The target was mitochondrial ATP synthase subunit delta' from Mesangiospermae.

Target sequence: MKPRPPTPSSIPSKLTVNFVLPYQSEISNKEVQIPVDMVIIPATTGQMGVLPGHVATIAELKPGLLSVHEGNEVNKYFVSSGFAFIHANSFADIVAVEAVPLDRIDSSLVQKGLADFTQKLNSATTDLEKAEAQIGVDVHSALNAALTG

Starting minibinder: SREALRNSIVAPFKFIESLEIGSKGLSEEEKEKIRKEKKEISEEFSKKIDELVKKVDAEEEEGESDAEYAARLRIALAKLLLEFAREQIRKSQ

Predicted starting complex, target first:
Amino acid sequence: MKPRPPTPSSIPSKLTVNFVLPYQSEISNKEVQIPVDMVIIPATTGQMGVLPGHVATIAELKPGLLSVHEGNEVNKYFVSSGFAFIHANSFADIVAVEAVPLDRIDSSLVQKGLADFTQKLNSATTDLEKAEAQIGVDVHSALNAALTG
Amino acid sequence: SREALRNSIVAPFKFIESLEIGSKGLSEEEKEKIRKEKKEISEEFSKKIDELVKKVDAEEEEGESDAEYAARLRIALAKLLLEFAREQIRKSQ
């Protein structure tokens, strides 16, 4: 059941979030469906709240926090890059290169990575090298902000 | 340039975060195994992206704007990532 007029016959009370992760080594390398009240995703256009009945769309994800709201709980995951496929039937596929619960992140490795990729960006010579290094900087900057905020 | 635009779109998906960002509490042996597995999967996906780019570029119509090209590439990439992720999951089951 969907958010805008005309609305389908009914809107489920929960959003089904399906994480689809290609090479997640620790948290899940599988499809994991979770019924939730809301998910907030770090879309390239800005933070985007997804509720049951949200209009269908595809959103590109940037590195940042994905927040899952269920009852009184908010569970936070870091996602790097990916896409959210939001479906009109209160179902969302979250396909991400990385998706990691925030408490599984080693802050010392984040700071090392930020330094390493900043140096790589400073020495990059081709447009591709600059783009790749910039992604590394953006990911680690977003991780650092997520851990300290 | 079109090449710079293309590279900026695909780079986030060809580049695997090499840090063990979900590695808290893992031994060095576990971390090395994860690095190797991620590298193998990343190389496979990078090849698929290269093939996708060739297909997207070959399908370009005369007069296509950079914005139209970027939208086509992003949609194709989104579908490729979902298909690839599901295939990797099926292989692990």

All structures and binding effects were computed, not measured.

## Trial 1: A78R

A78R was predicted to compromise affinity severely. In binder helix 3, Ala78 had nestled against target Phe83 and Phe85. Arginine reached target Ile58 as well, but binder Leu82 lost target Phe85 and binder Arg86 lost its salt bridge to target Asp93. A long, charged side chain probably fitted this aromatic patch poorly. The starting design remained the incumbent.

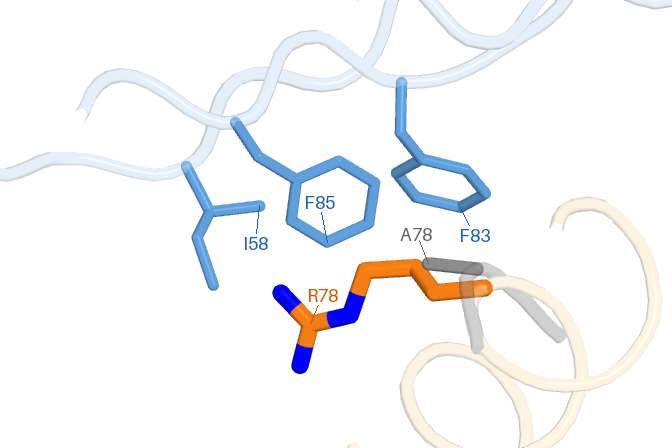
A78R, with the old side chain gray, the new one orange, and target Ile58, Phe83 and Phe85 blue. Here and below, any dashes link polar atoms that lie close in one sampled model; only those that persist from model to model count as bonds in the text.

## Trial 2: E17V

The E17V variant was expected to bind more avidly than the incumbent. Binder loop residue Glu17 had only grazed target Glu98 and His140, whereas valine lay against target Phe117, Ile135, Gly136 and Val139. Removing an acid near another acid and covering a nonpolar surface may both have helped. E17V was carried forward.

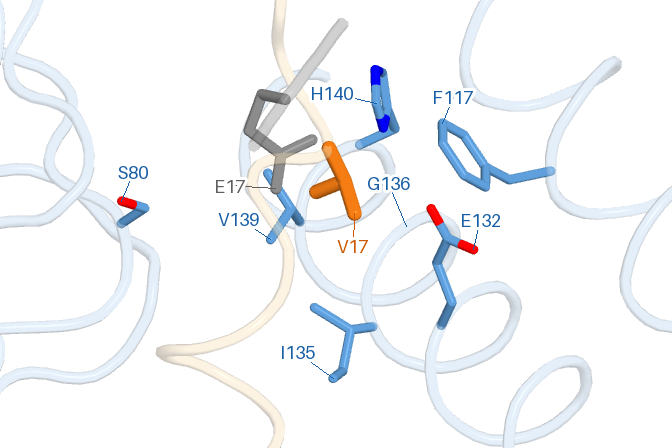
E17V with target residues including Phe117, Ile135, Gly136 and Val139.

## Trial 3: R74E/R86W/Q93G

In the R74E/R86W/Q93G variant, the binder's modelled hold was weaker. In helix 3, Glu74 put a like charge beside target Glu60, formerly Arg74's salt-bridge partner. Trp86 traded bridges to target Glu31 and Asp93 for contact with target Asn18, Val20 and Val32, while terminal residue 93 stayed peripheral. Lost charge pairing was a plausible cause, though no substitution was isolated. The incumbent stood.

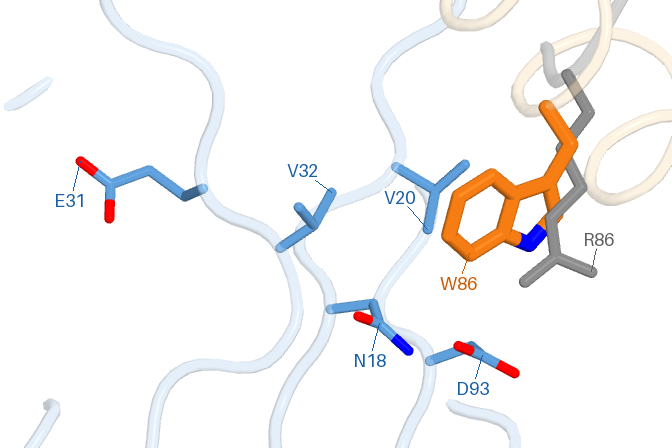
R86W with target Asn18, Val20, Glu31, Val32 and Asp93.

## Trial 4: E20S/I41V/L82Q

The predicted effect of E20S/I41V/L82Q on binding was unfavorable. Binder loop residue 20 still only brushed target Leu109. In helix 2, Val41 met target Pro22 instead of Tyr23, and in helix 3, Gln82 kept target Phe85 but lost Val20 and Val95. The binder also shifted, and its Ile16 left target Tyr23. Thinner hydrophobic packing may explain the combined result. None was kept.

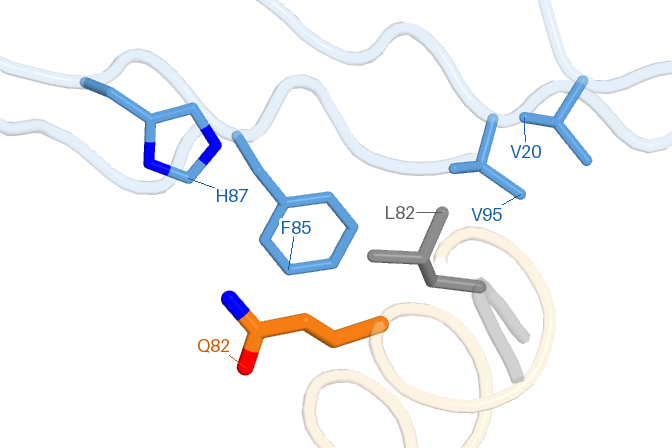
L82Q with target Val20, Phe85, His87 and Val95.

## Trial 5: Q93S

With Q93S, predicted binding was about the same. The binder's terminal glutamine had only skimmed target Lys30, and serine found no lasting partner, so little seemed to depend on this side chain. The incumbent was retained.

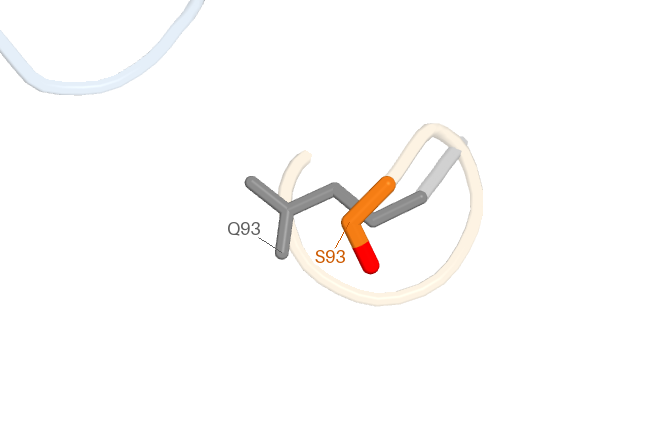
Q93S, with no target residue near enough to draw.

## Trial 6: E20D

E20D was predicted to leave affinity essentially intact. The shorter side chain kept this binder loop position's negative charge and its marginal contact with target Leu109, consistent with a minor role. It was not adopted.

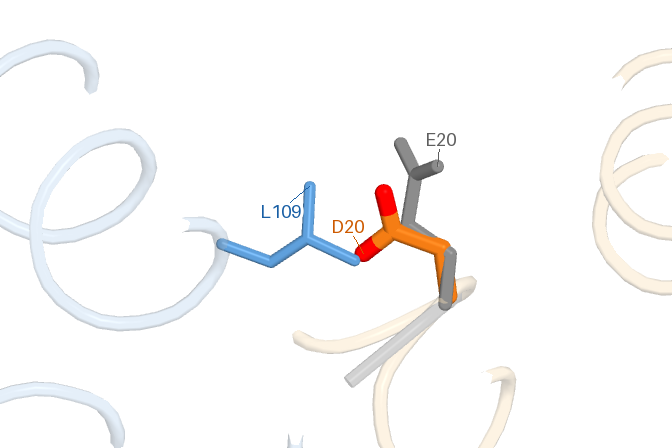
E20D beside target Leu109.

## Trial 7: L19T

The L19T variant was expected to bind more tightly than the incumbent. Neither side chain at this loop position touched the target steadily. However, binder Phe15 moved from target Leu128 and Glu132 to Phe117, Gly136 and Val139. The benefit may have been indirect, through a loop arrangement that gave the ring a more nonpolar seat. L19T joined E17V in the incumbent.

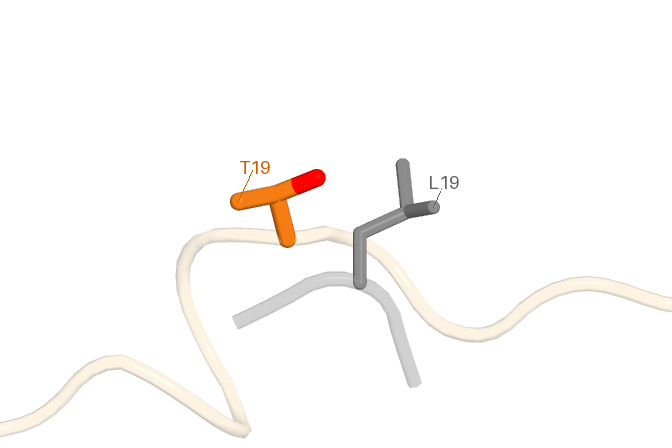
L19T, with the old binder overlaid on the new pose and no target residue close enough to show.

## Trial 8: F13W/L26P/Q93R

With F13W/L26P/Q93R, the binder's computed grip was much weaker. In helix 1, Trp13 retained phenylalanine's contacts with target Ser81, Gly82, Phe83 and Val97. Loop residue Pro26 lost target Arg104, and Arg93 had no stable partner. The binder repositioned, and its Phe15 returned to target Leu128 and Glu132. The larger ring or proline's constrained backbone could have been responsible. The set was discarded.

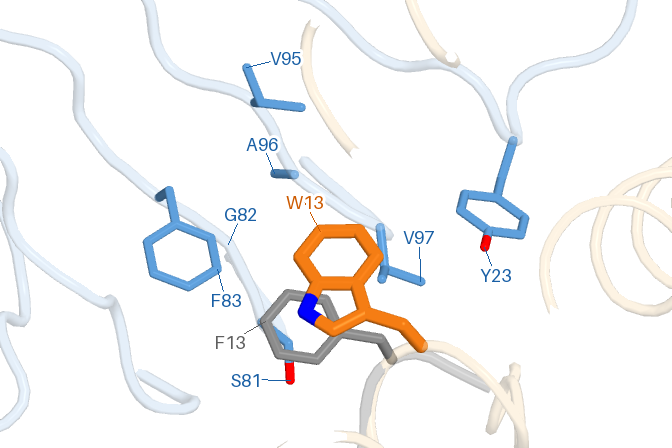
F13W with target residues including Ser81, Gly82, Phe83 and Val97.

## Trial 9: I16W

The predicted effect of I16W on binding was neutral. In the binder loop, Ile16 had touched target Tyr23 and Glu98, while tryptophan met Pro22 and Val97 instead. Binder Phe13 lost target Val97, suggesting that the extra bulk mostly redistributed contacts. The incumbent kept isoleucine.

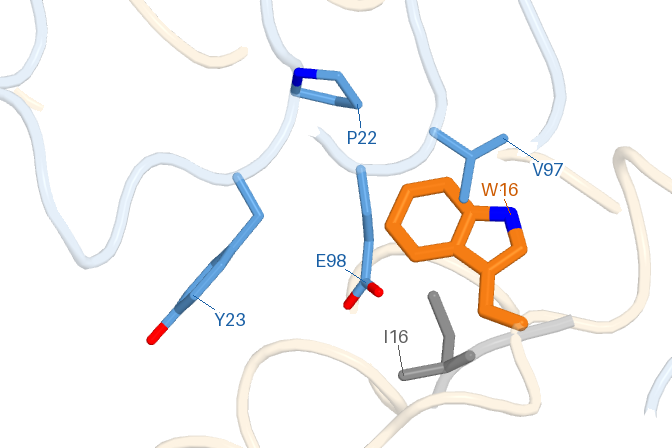
I16W with target Pro22, Tyr23, Val97 and Glu98.

## Trial 10: K38Q

K38Q made predicted binding worse. In binder helix 2, Lys38 had rested on target Tyr23 and formed a salt bridge with target Glu98. Glutamine replaced both with a hydrogen bond to the backbone of target Gln24, apparently a poor exchange for the charge pair. Binder Phe15 also slipped off target Phe117, Gly136 and Val139. Lysine stayed.

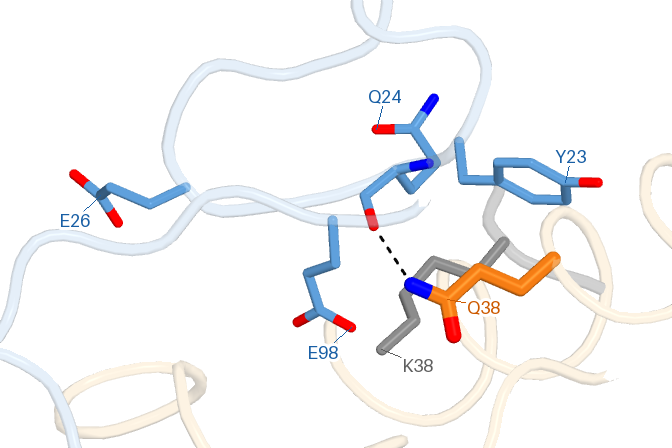
K38Q with target Tyr23, Gln24, Glu26 and Glu98.

## Trial 11: I21V

I21V was predicted to spare affinity. The smaller binder loop residue gave up target Ile105 and Val110 but kept Leu109 and the backbone-to-backbone hydrogen bond with target Asp106. That bond does not involve the side chain, which may explain the tolerance. The incumbent was unchanged.

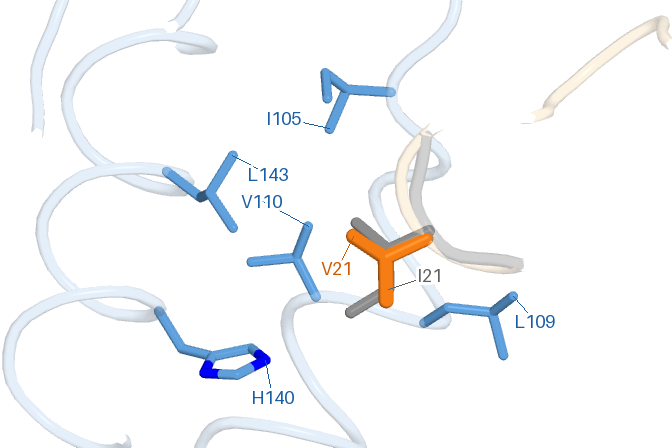
I21V with target residues including Ile105, Leu109 and Val110.

## Trial 12: I21V/G22L/K79Y

The I21V/G22L/K79Y variant was expected to bind more avidly than the incumbent. Binder Val21 kept its backbone bond to target Asp106, and neighboring Leu22 settled on target Val100, which glycine had scarcely reached. In helix 3, Tyr79 covered target Ile58 and Phe85, where lysine had made no lasting contact. Since I21V alone was neutral, the added packing at 22, 79 or both probably supplied the gain. All three were carried forward.

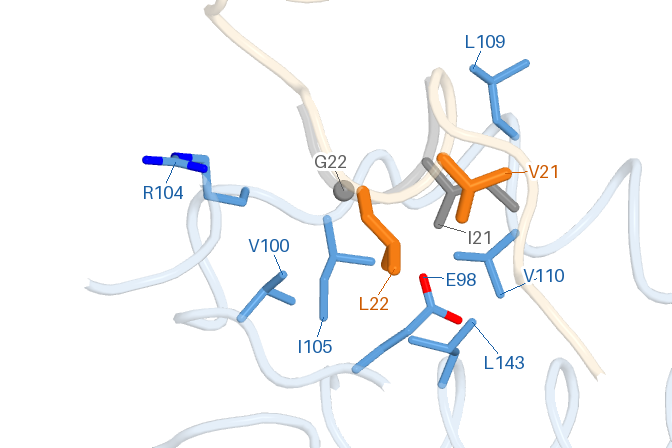
I21V and G22L with target residues including Val100, Ile105, Leu109 and Val110.

## Trial 13: F15L/A78V/I89V

In the F15L/A78V/I89V variant, the modelled hold was far weaker. Binder Leu15 kept target Ile135 and Val139 but no longer spanned Phe117, Gly136 and His140. In helix 3, Val78 added branching against target Phe83 and Phe85, and Val89 exchanged target Val20 for Glu31. Reduced coverage and crowding were both plausible, but could not be separated. The incumbent stood.

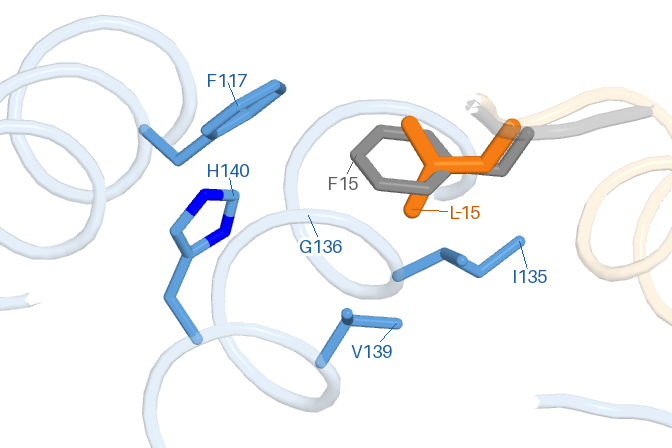
F15L with target Phe117, Ile135, Gly136, Val139 and His140.

## Trial 14: F13E/A85V/I89V

The computed effect of F13E/A85V/I89V on binding was strongly unfavorable. Binder Glu13 abandoned the site formed by target Ser81, Gly82, Phe83 and Val97, and binder Pro12 and Phe15 both lost target Ile135. In helix 3, Val85 added target Val95 to alanine's contacts, while Val89 again lost target Val20. Replacing an aromatic anchor with a charge seemed the likeliest cause, although F13E was not tested alone. None was kept.

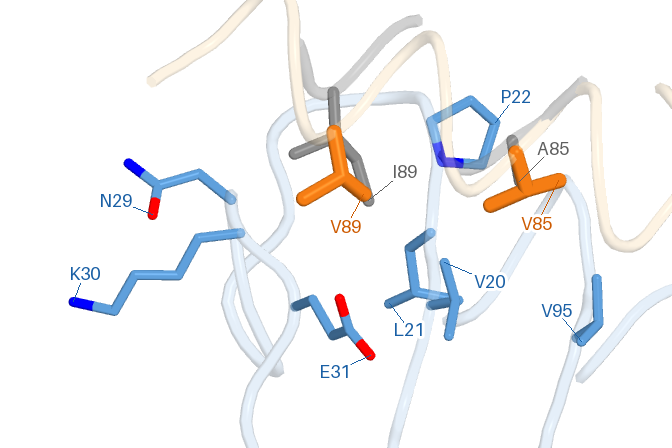
A85V and I89V with target residues including Val20, Pro22, Lys30, Glu31 and Val95.

## Trial 15: L82E

With L82E, predicted binding came out about the same. Binder Glu82 kept target Phe85, swapped target Val20 for Val95, and approached the like charge of target Asp93. Binder Arg86 lost its bridge to target Glu31. Gains elsewhere, such as binder Ser42 against target Tyr23, may have compensated, but the contacts did not clearly explain the tolerance. Leucine was retained.

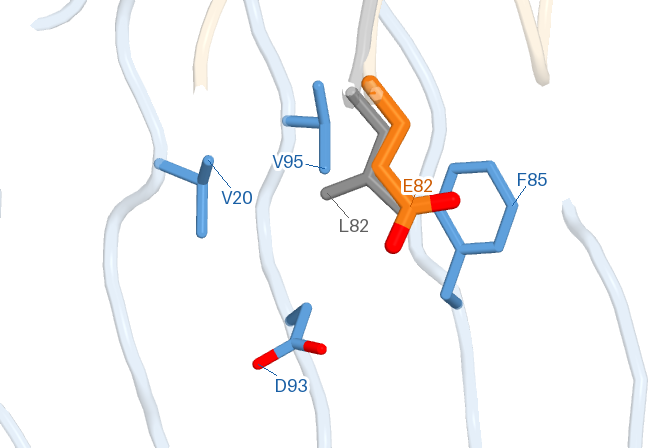
L82E with target Val20, Phe85, Asp93 and Val95.

## Trial 16: R74E/L77A/L82V

R74E/L77A/L82V was predicted to reduce affinity. Along binder helix 3, Glu74 again faced target Glu60 in place of a salt bridge, Ala77 lost target Phe83, and Val82 exchanged target Val20 for Val95. Binder Phe13 also lost target Ser81, Gly82 and Val97. Repulsion and looser packing may both have contributed, and the set was dropped.

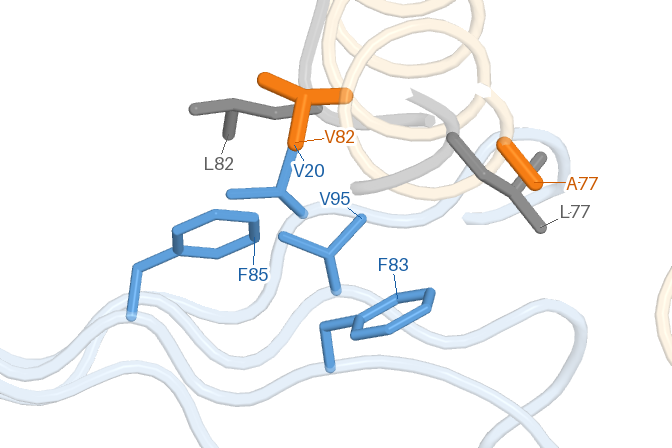
L82V and L77A with target Val20, Phe83, Phe85 and Val95.

## Final design

The best design came from trial 12 and carried E17V/L19T/I21V/G22L/K79Y. It was predicted to bind far better than the start, with a confidently modelled interface.

Final sequence: SREALRNSIVAPFKFIVSTEVLSKGLSEEEKEKIRKEKKEISEEFSKKIDELVKKVDAEEEEGESDAEYAARLRIALAYLLLEFAREQIRKSQ

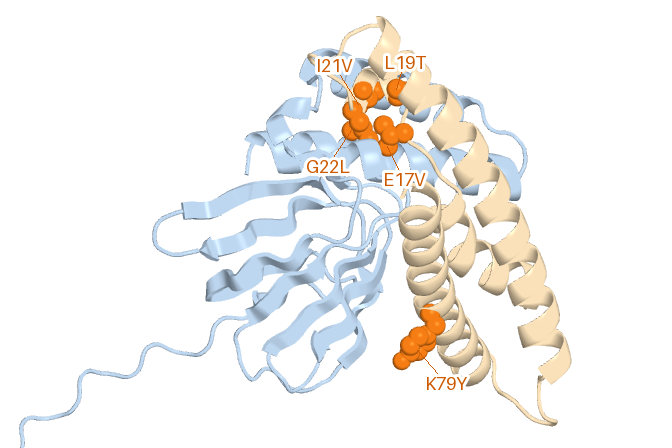
The final complex, with the target pale blue, the binder pale orange, and side chains that differ from the start as orange spheres.

## What the predictions favored

The predictions favored broad hydrophobic coverage. Binder Phe13 sat on target Ser81 to Phe83 and Val97, and binder Phe15 spanned target Phe117 and the helix bearing Ile135 and Val139. In the binder loop, threonine was preferred to leucine at 19 and valine to glutamate at 17, although Val17 ended up beside target Glu98 and Leu143. Binder Leu22 and Tyr79, introduced together, extended coverage to target Val100, Ile58 and Phe85, while small Ala78 suited the close approach to target Phe83 and Phe85.

Around this packing, the favored design placed positive side chains opposite acids: binder Lys38 with target Glu98, binder Arg74 with target Glu60, and binder Arg86 with target Glu31 and Asp93. Of these, only Lys38 was tested alone. The binder loop's backbone also hydrogen-bonded to target Arg104 and Asp106.

The clearest things to avoid in the binder were arginine at 78 and glutamine at 38. Combined substitutions also argued, less directly, against replacing Phe13 or Phe15 or reversing the charge at 74. Binder positions 16, 20, 21, 82 and 93 tolerated the single substitutions tried.